The target is a bacterial polymerase beta nucleotidyltransferase domain-containing protein, possibly just one domain of it: MDIGLSLKQLNRIIEALEQFENIKKAIVFGSRAKGNHKNGSDIDIAVIAEELDFRKICQIGSRLDDLDLPYKVDIVDYNAISNKELKEHIDRVGISLFTRIDTKI

The starting design is an 83-residue helical minibinder: SRRRRRRRIRRMIRLLLKNGIYQLDGDDPDTAEKILKLVEAVEVFPDDEEYIDMLSDMKQDIEDAENNEEIVEILEDFWDELN

The target site includes a helical stretch from F54 to D66, strand residues D44 and V73 to D77, and nearby residues such as F29, K72, S82 and L86. Structures and outcomes here are all computed, so each effect on binding is an informed guess rather than a measurement.

Every substitution is in the binder, and each trial is compared with the template, the best design so far. The starting template has no reliably modelled position on the target.

Trial 1. Do R14I, K18P, Q23F and L24E give better affinity than the template has?

Prediction: No, poorer affinity. Neither design docks convincingly, so contacts offer no explanation. Proline at 18 may disturb helix 1, but it is not tested alone.

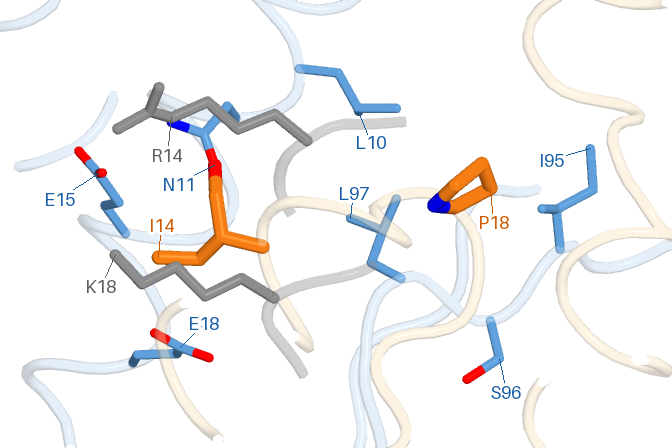
K18P and R14I near target E15, E18 and I95, with the old binder laid onto the new pose; old side chains are gray, new ones orange and target residues blue. Only one of the repeated predictions is pictured each time, with dashes for its possible hydrogen bonds; some don't hold up in repeat predictions, and the text doesn't count them.

Trial 2. Is the variant with R14Y and D25P an upgrade or a downgrade?

Prediction: A downgrade. Helix 1 trades a positive charge for an aromatic ring and the following loop gains a rigid proline, with no settled interface resulting.

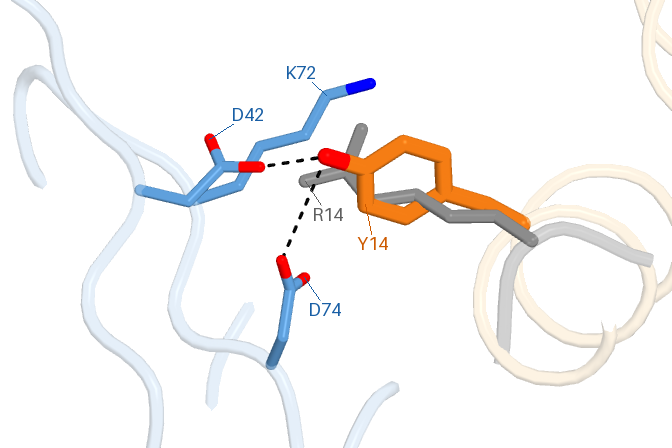
R14Y with target D42, K72 and D74.

Trial 3. Do R14L and Y22E hurt binding?

Prediction: Yes, binding suffers. Both make helix 1 less positive, though the pose is too uncertain to show whether that matters.

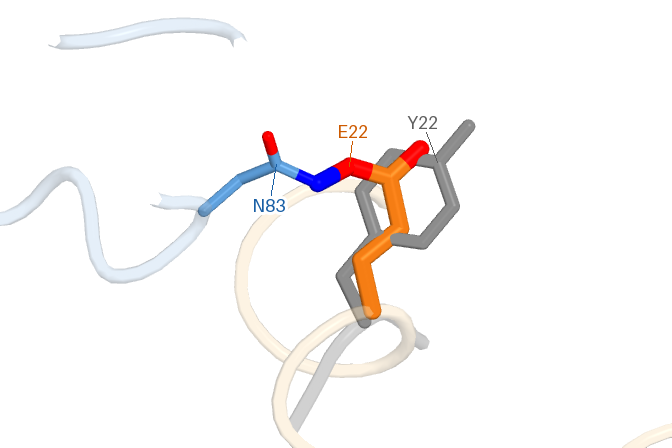
Y22E near target N83, with the old binder laid onto the new pose.

Trial 4. What is the expected outcome of Y22L and N83F?

Prediction: Probably diminished binding. Helix 1 loses a ring and the binder's last residue gains one, while docking stays unresolved.

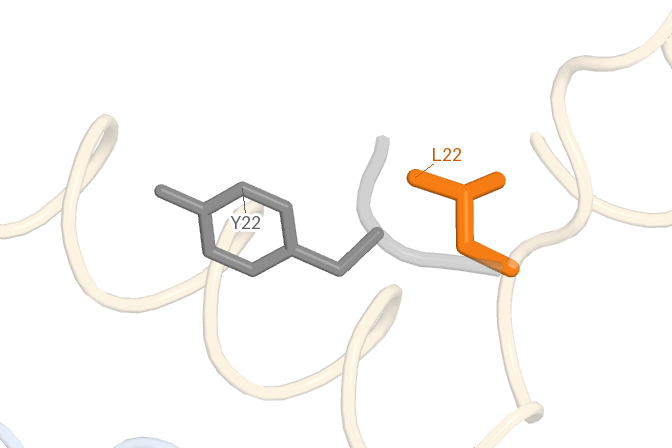
Y22L, with the old binder laid onto the new pose and no target residue close enough to draw.

Trial 5. Do M12F and N19I tighten or loosen the modelled complex?

Prediction: They loosen it. Extra hydrophobic bulk on helix 1, at the cost of a hydrogen-bonding amide, does not anchor the binder.

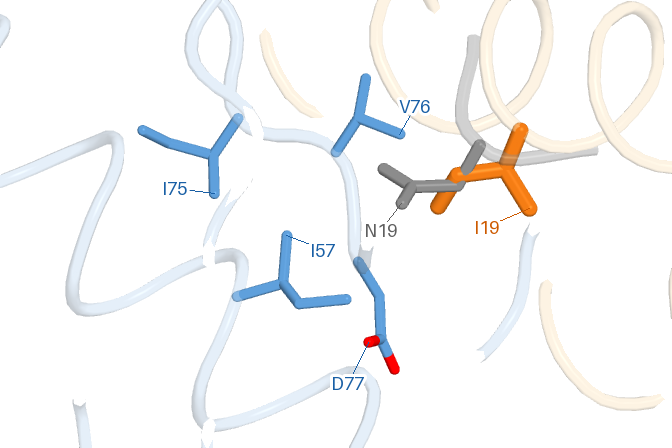
N19I with target I57, I75, V76 and D77.

Trial 6. Do R11Y, R14Q, N19V and L24Y improve on the template's affinity?

Prediction: No, affinity is poorer. Helix 1 gives up two arginines and an asparagine, but no dependable contacts explain the decline.

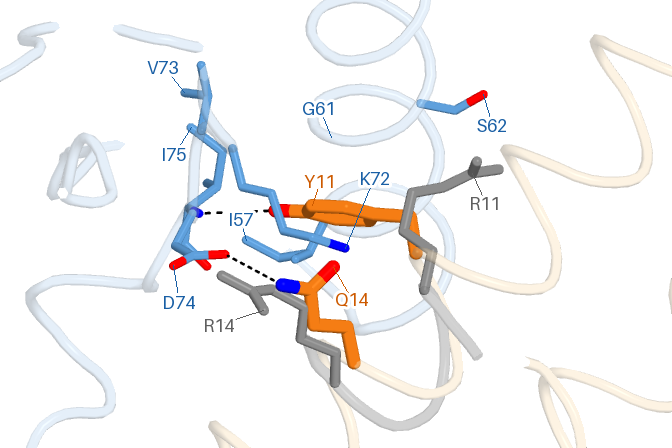
R11Y and R14Q with target G61, S62, K72 and D74.

Trial 7. Do M12L, R14Q, K34E and F45Y amount to an upgrade or a downgrade?

Prediction: A downgrade. These changes to helices 1 and 2 make the binder more negative and leave its placement in doubt.

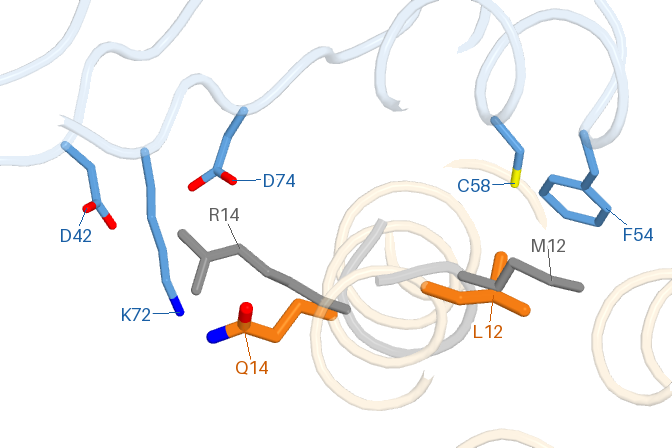
R14Q and M12L with target F54, C58, K72 and D74.

Trial 8. Does binding suffer with L16F, Y22K, L24H and D25K?

Prediction: Yes, it does. The end of helix 1 and its loop become more positive, without yielding a credible complex.

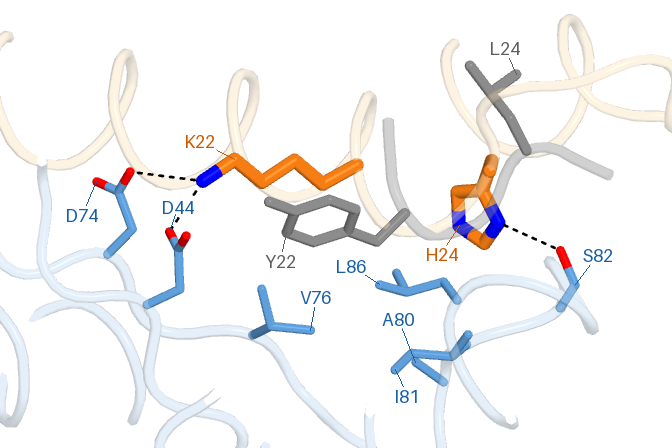
Y22K and L24H with target D44, V76, S82 and L86.

Trial 9. What should be expected of N19L and D25E?

Prediction: Probably weaker binding. Leucine cannot make the side-chain hydrogen bonds of asparagine, and the loop's acid merely lengthens. The cause cannot be read from so uncertain a structure.

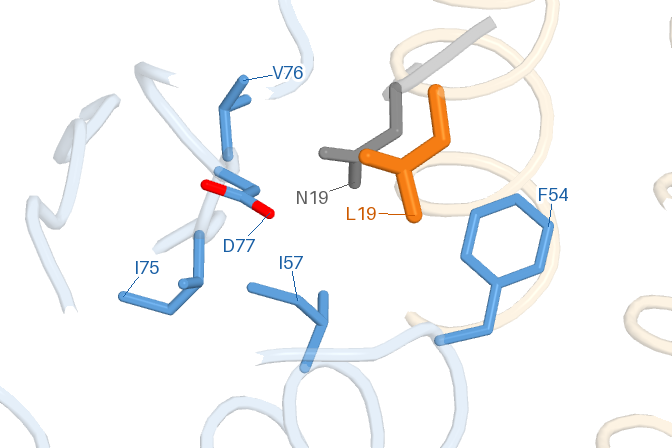
N19L with target I57, I75, V76 and D77.

Trial 10. In the model, do R11M and N19D tighten or loosen the complex?

Prediction: They loosen it. Helix 1 loses a positive charge and gains a negative one. With no firm pose, their effects cannot be separated.

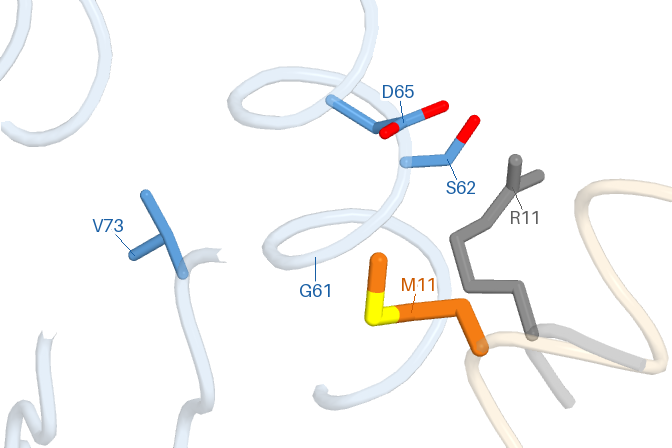
R11M with target G61, S62, D65 and V73.

Trial 11. Do L15K and D25E give better affinity than the template has?

Prediction: No, poorer affinity. A hydrophobic position on helix 1 becomes charged, and the model again finds no clear binding mode.

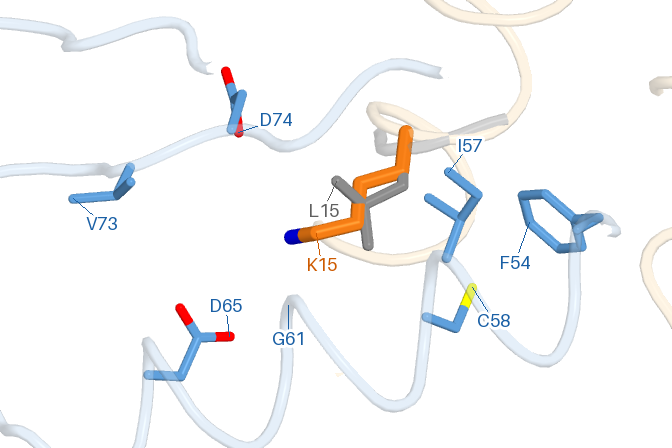
L15K with target F54, I57, V73 and D74.

Trial 12. Is the variant with R8K and W79H an upgrade or a downgrade?

Prediction: A large upgrade, and it becomes the template. The binder now takes a defined position, with helices 1 and 2 against the site. Yet neither K8 in helix 1 nor H79 in helix 4 touches the target consistently, so their contacts do not explain the gain. The effect may be indirect, and could come from either or both.

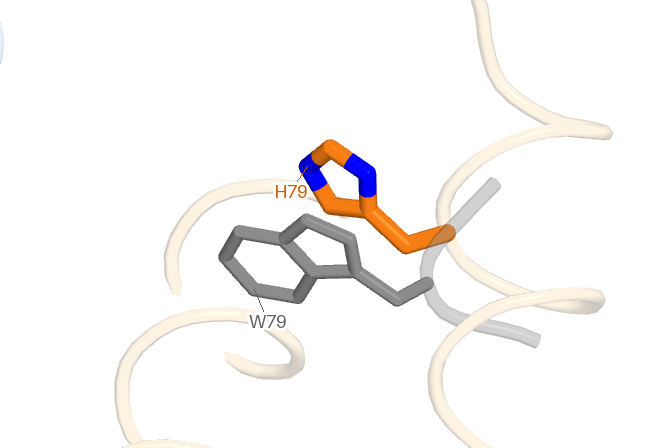
W79H, with the old binder laid onto the new pose and no target residue within drawing range.

Trial 13. Do R14Q, L16F, V42Y and F45Q hurt binding?

Prediction: Yes, severely, and the defined pose is lost. In the template, binder R14 lies against target K72 and forms a salt bridge with target D74, which neutral glutamine cannot reproduce. Binder L16 and V42 both meet target F54, where bigger rings may crowd each other. Binder F45 has no lasting target contact. Any of the four could contribute.

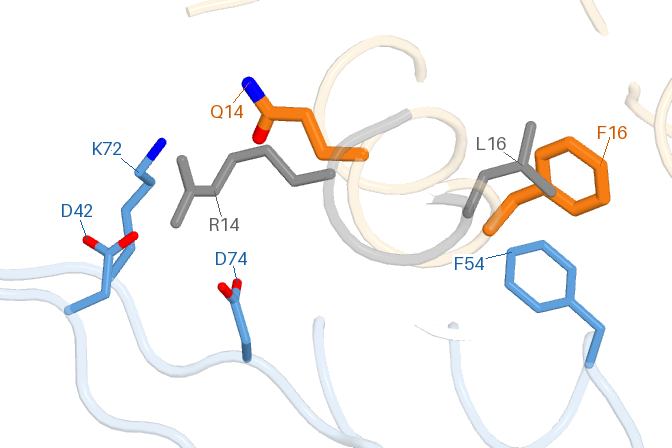
R14Q and L16F with target D42, F54, K72 and D74.

Trial 14. What is the expected outcome of Y22P and D48H?

Prediction: Probably much weaker binding, with no reliable docking. The template's Y22 rests against target L86, while its loop residue D48 makes no steady contact. Proline removes the ring and a backbone hydrogen-bond donor, making Y22P the likelier cause, though it is not isolated.

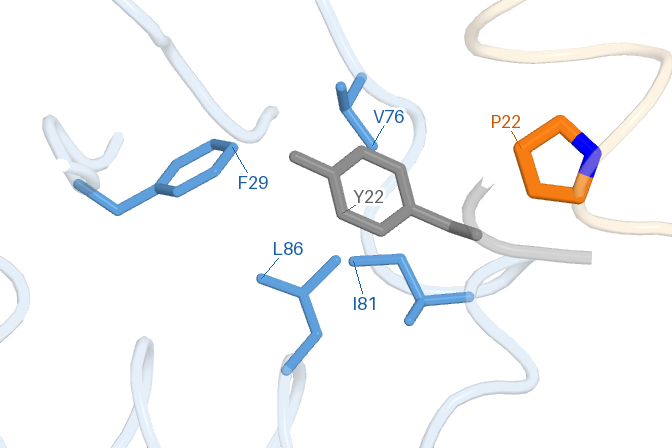
Y22P with target F29, V76, I81 and L86.

Trial 15. Do R11G, R14K, L16K and A41V tighten or loosen the modelled complex?

Prediction: They loosen it greatly, leaving no trustworthy pose. The template's R11 lies along target G61, S62 and D65, forming a salt bridge with D65. Glycine offers no such cover and tends to destabilize helices. Lysine at 14 keeps the charge that pairs with target D74 but changes its geometry, while lysine at 16 puts a charge where leucine meets target F54. In helix 2, valine replaces an alanine whose backbone hydrogen-bonds to target R55. The blame cannot be apportioned.

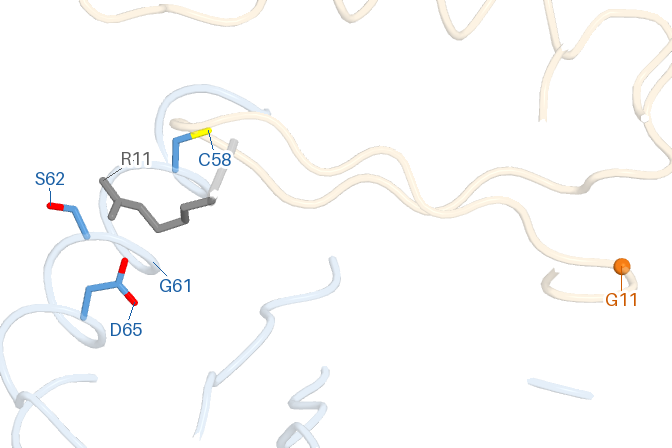
R11G with target C58, G61, S62 and D65, the variant laid onto the earlier design's pose.

Trial 16. Do R11M, L38M, D48H and Y51D give better affinity than the template has?

Prediction: Yes, far better, and all four join the template. Binder M11 still covers target G61 and S62 but gives up arginine's salt bridge to D65. Binder K8 now pairs with that acid and hydrogen-bonds to the side chain and backbone of target S62. Plausibly, methionine supplies the packing while lysine takes over the charge pairing.

Binder M38 meets target F54 as leucine did, and positions 48 and 51 stay without steady contacts. Binder L15 loses touch with target C58, and A41 loses its hydrogen bond to target R55. No single substitution can take the credit. R11M and D48H both appear in earlier losing combinations, so their company or background evidently matters.

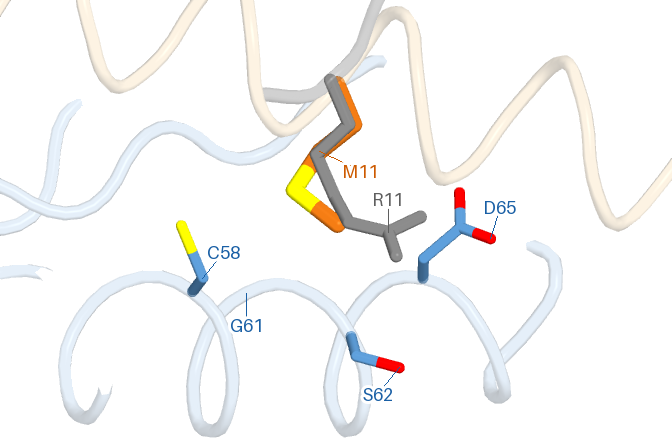
R11M with target C58, G61, S62 and D65.

Trial 17. Is the variant with G26L, K37S, A41F and E43Q an upgrade or a downgrade?

Prediction: An upgrade, and all four are kept. Binder A41 only grazes target F54, whereas F41 presses against both F54 and R55. A ring suits an aromatic neighbour and the flat end of an arginine, so A41F is a plausible, though unisolated, source of the gain. Positions 26, 37 and 43 have no persistent target contact before or after. Elsewhere, binder K18 gains contact with target V76, while binder Q23 and D25 lose backbone hydrogen bonds to target S82.

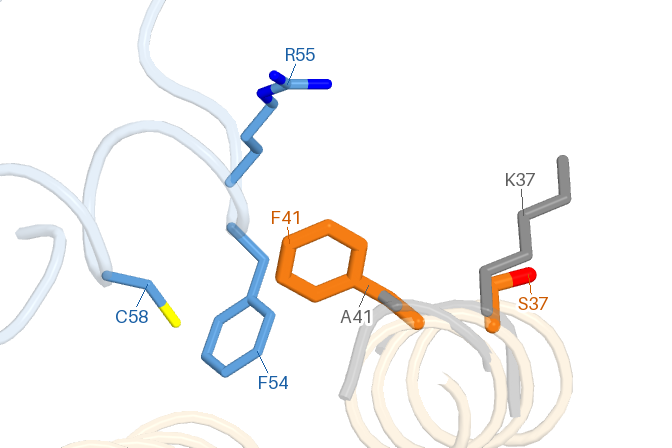
A41F and K37S with target F54, R55 and C58.

This design is the best overall, with a confidently modelled interface and far better predicted binding than the start: SRRRRRRKIRMMIRLLLKNGIYQLDLDDPDTAEKILSMVEFVQVFPDHEEDIDMLSDMKQDIEDAENNEEIVEILEDFHDELN

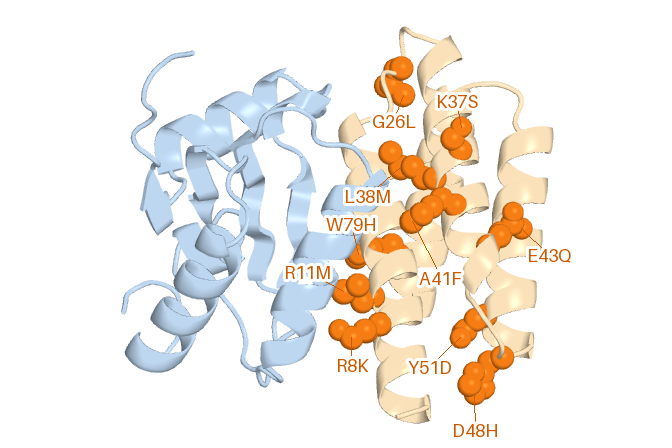
The final complex, with the target pale blue, the binder pale orange and side chains that differ from the start as orange spheres.

The predictions favor a long first helix with positive charges facing the target's acids. Binder R4, R7 and K8 pair with the cluster of target D65, D66 and D68. Binder R14 and K18 pair with target D74, and K18 also with D44, although R14 sits near the like charge of target K72.

In the middle, they favor hydrophobic side chains. Binder M11 covers target G61 and S62, M12 meets C58, and L15 lies against F54, I57 and I75. Binder L16, M38, F41 and V42 gather around target F54.

At the far end, binder N19 hydrogen-bonds to the target backbone at I75 and D77, suggesting a role for a small polar amide. The ring of binder Y22 meets target F29, V76 and L86, and the binder backbone at 22 and 24 hydrogen-bonds to target S82.

The predictions argue against proline or glycine at contact positions in helix 1, charges at 15 or 16, and replacing R14, N19 or Y22. These warnings are tentative, since every trial combines substitutions and many lack a reliable pose.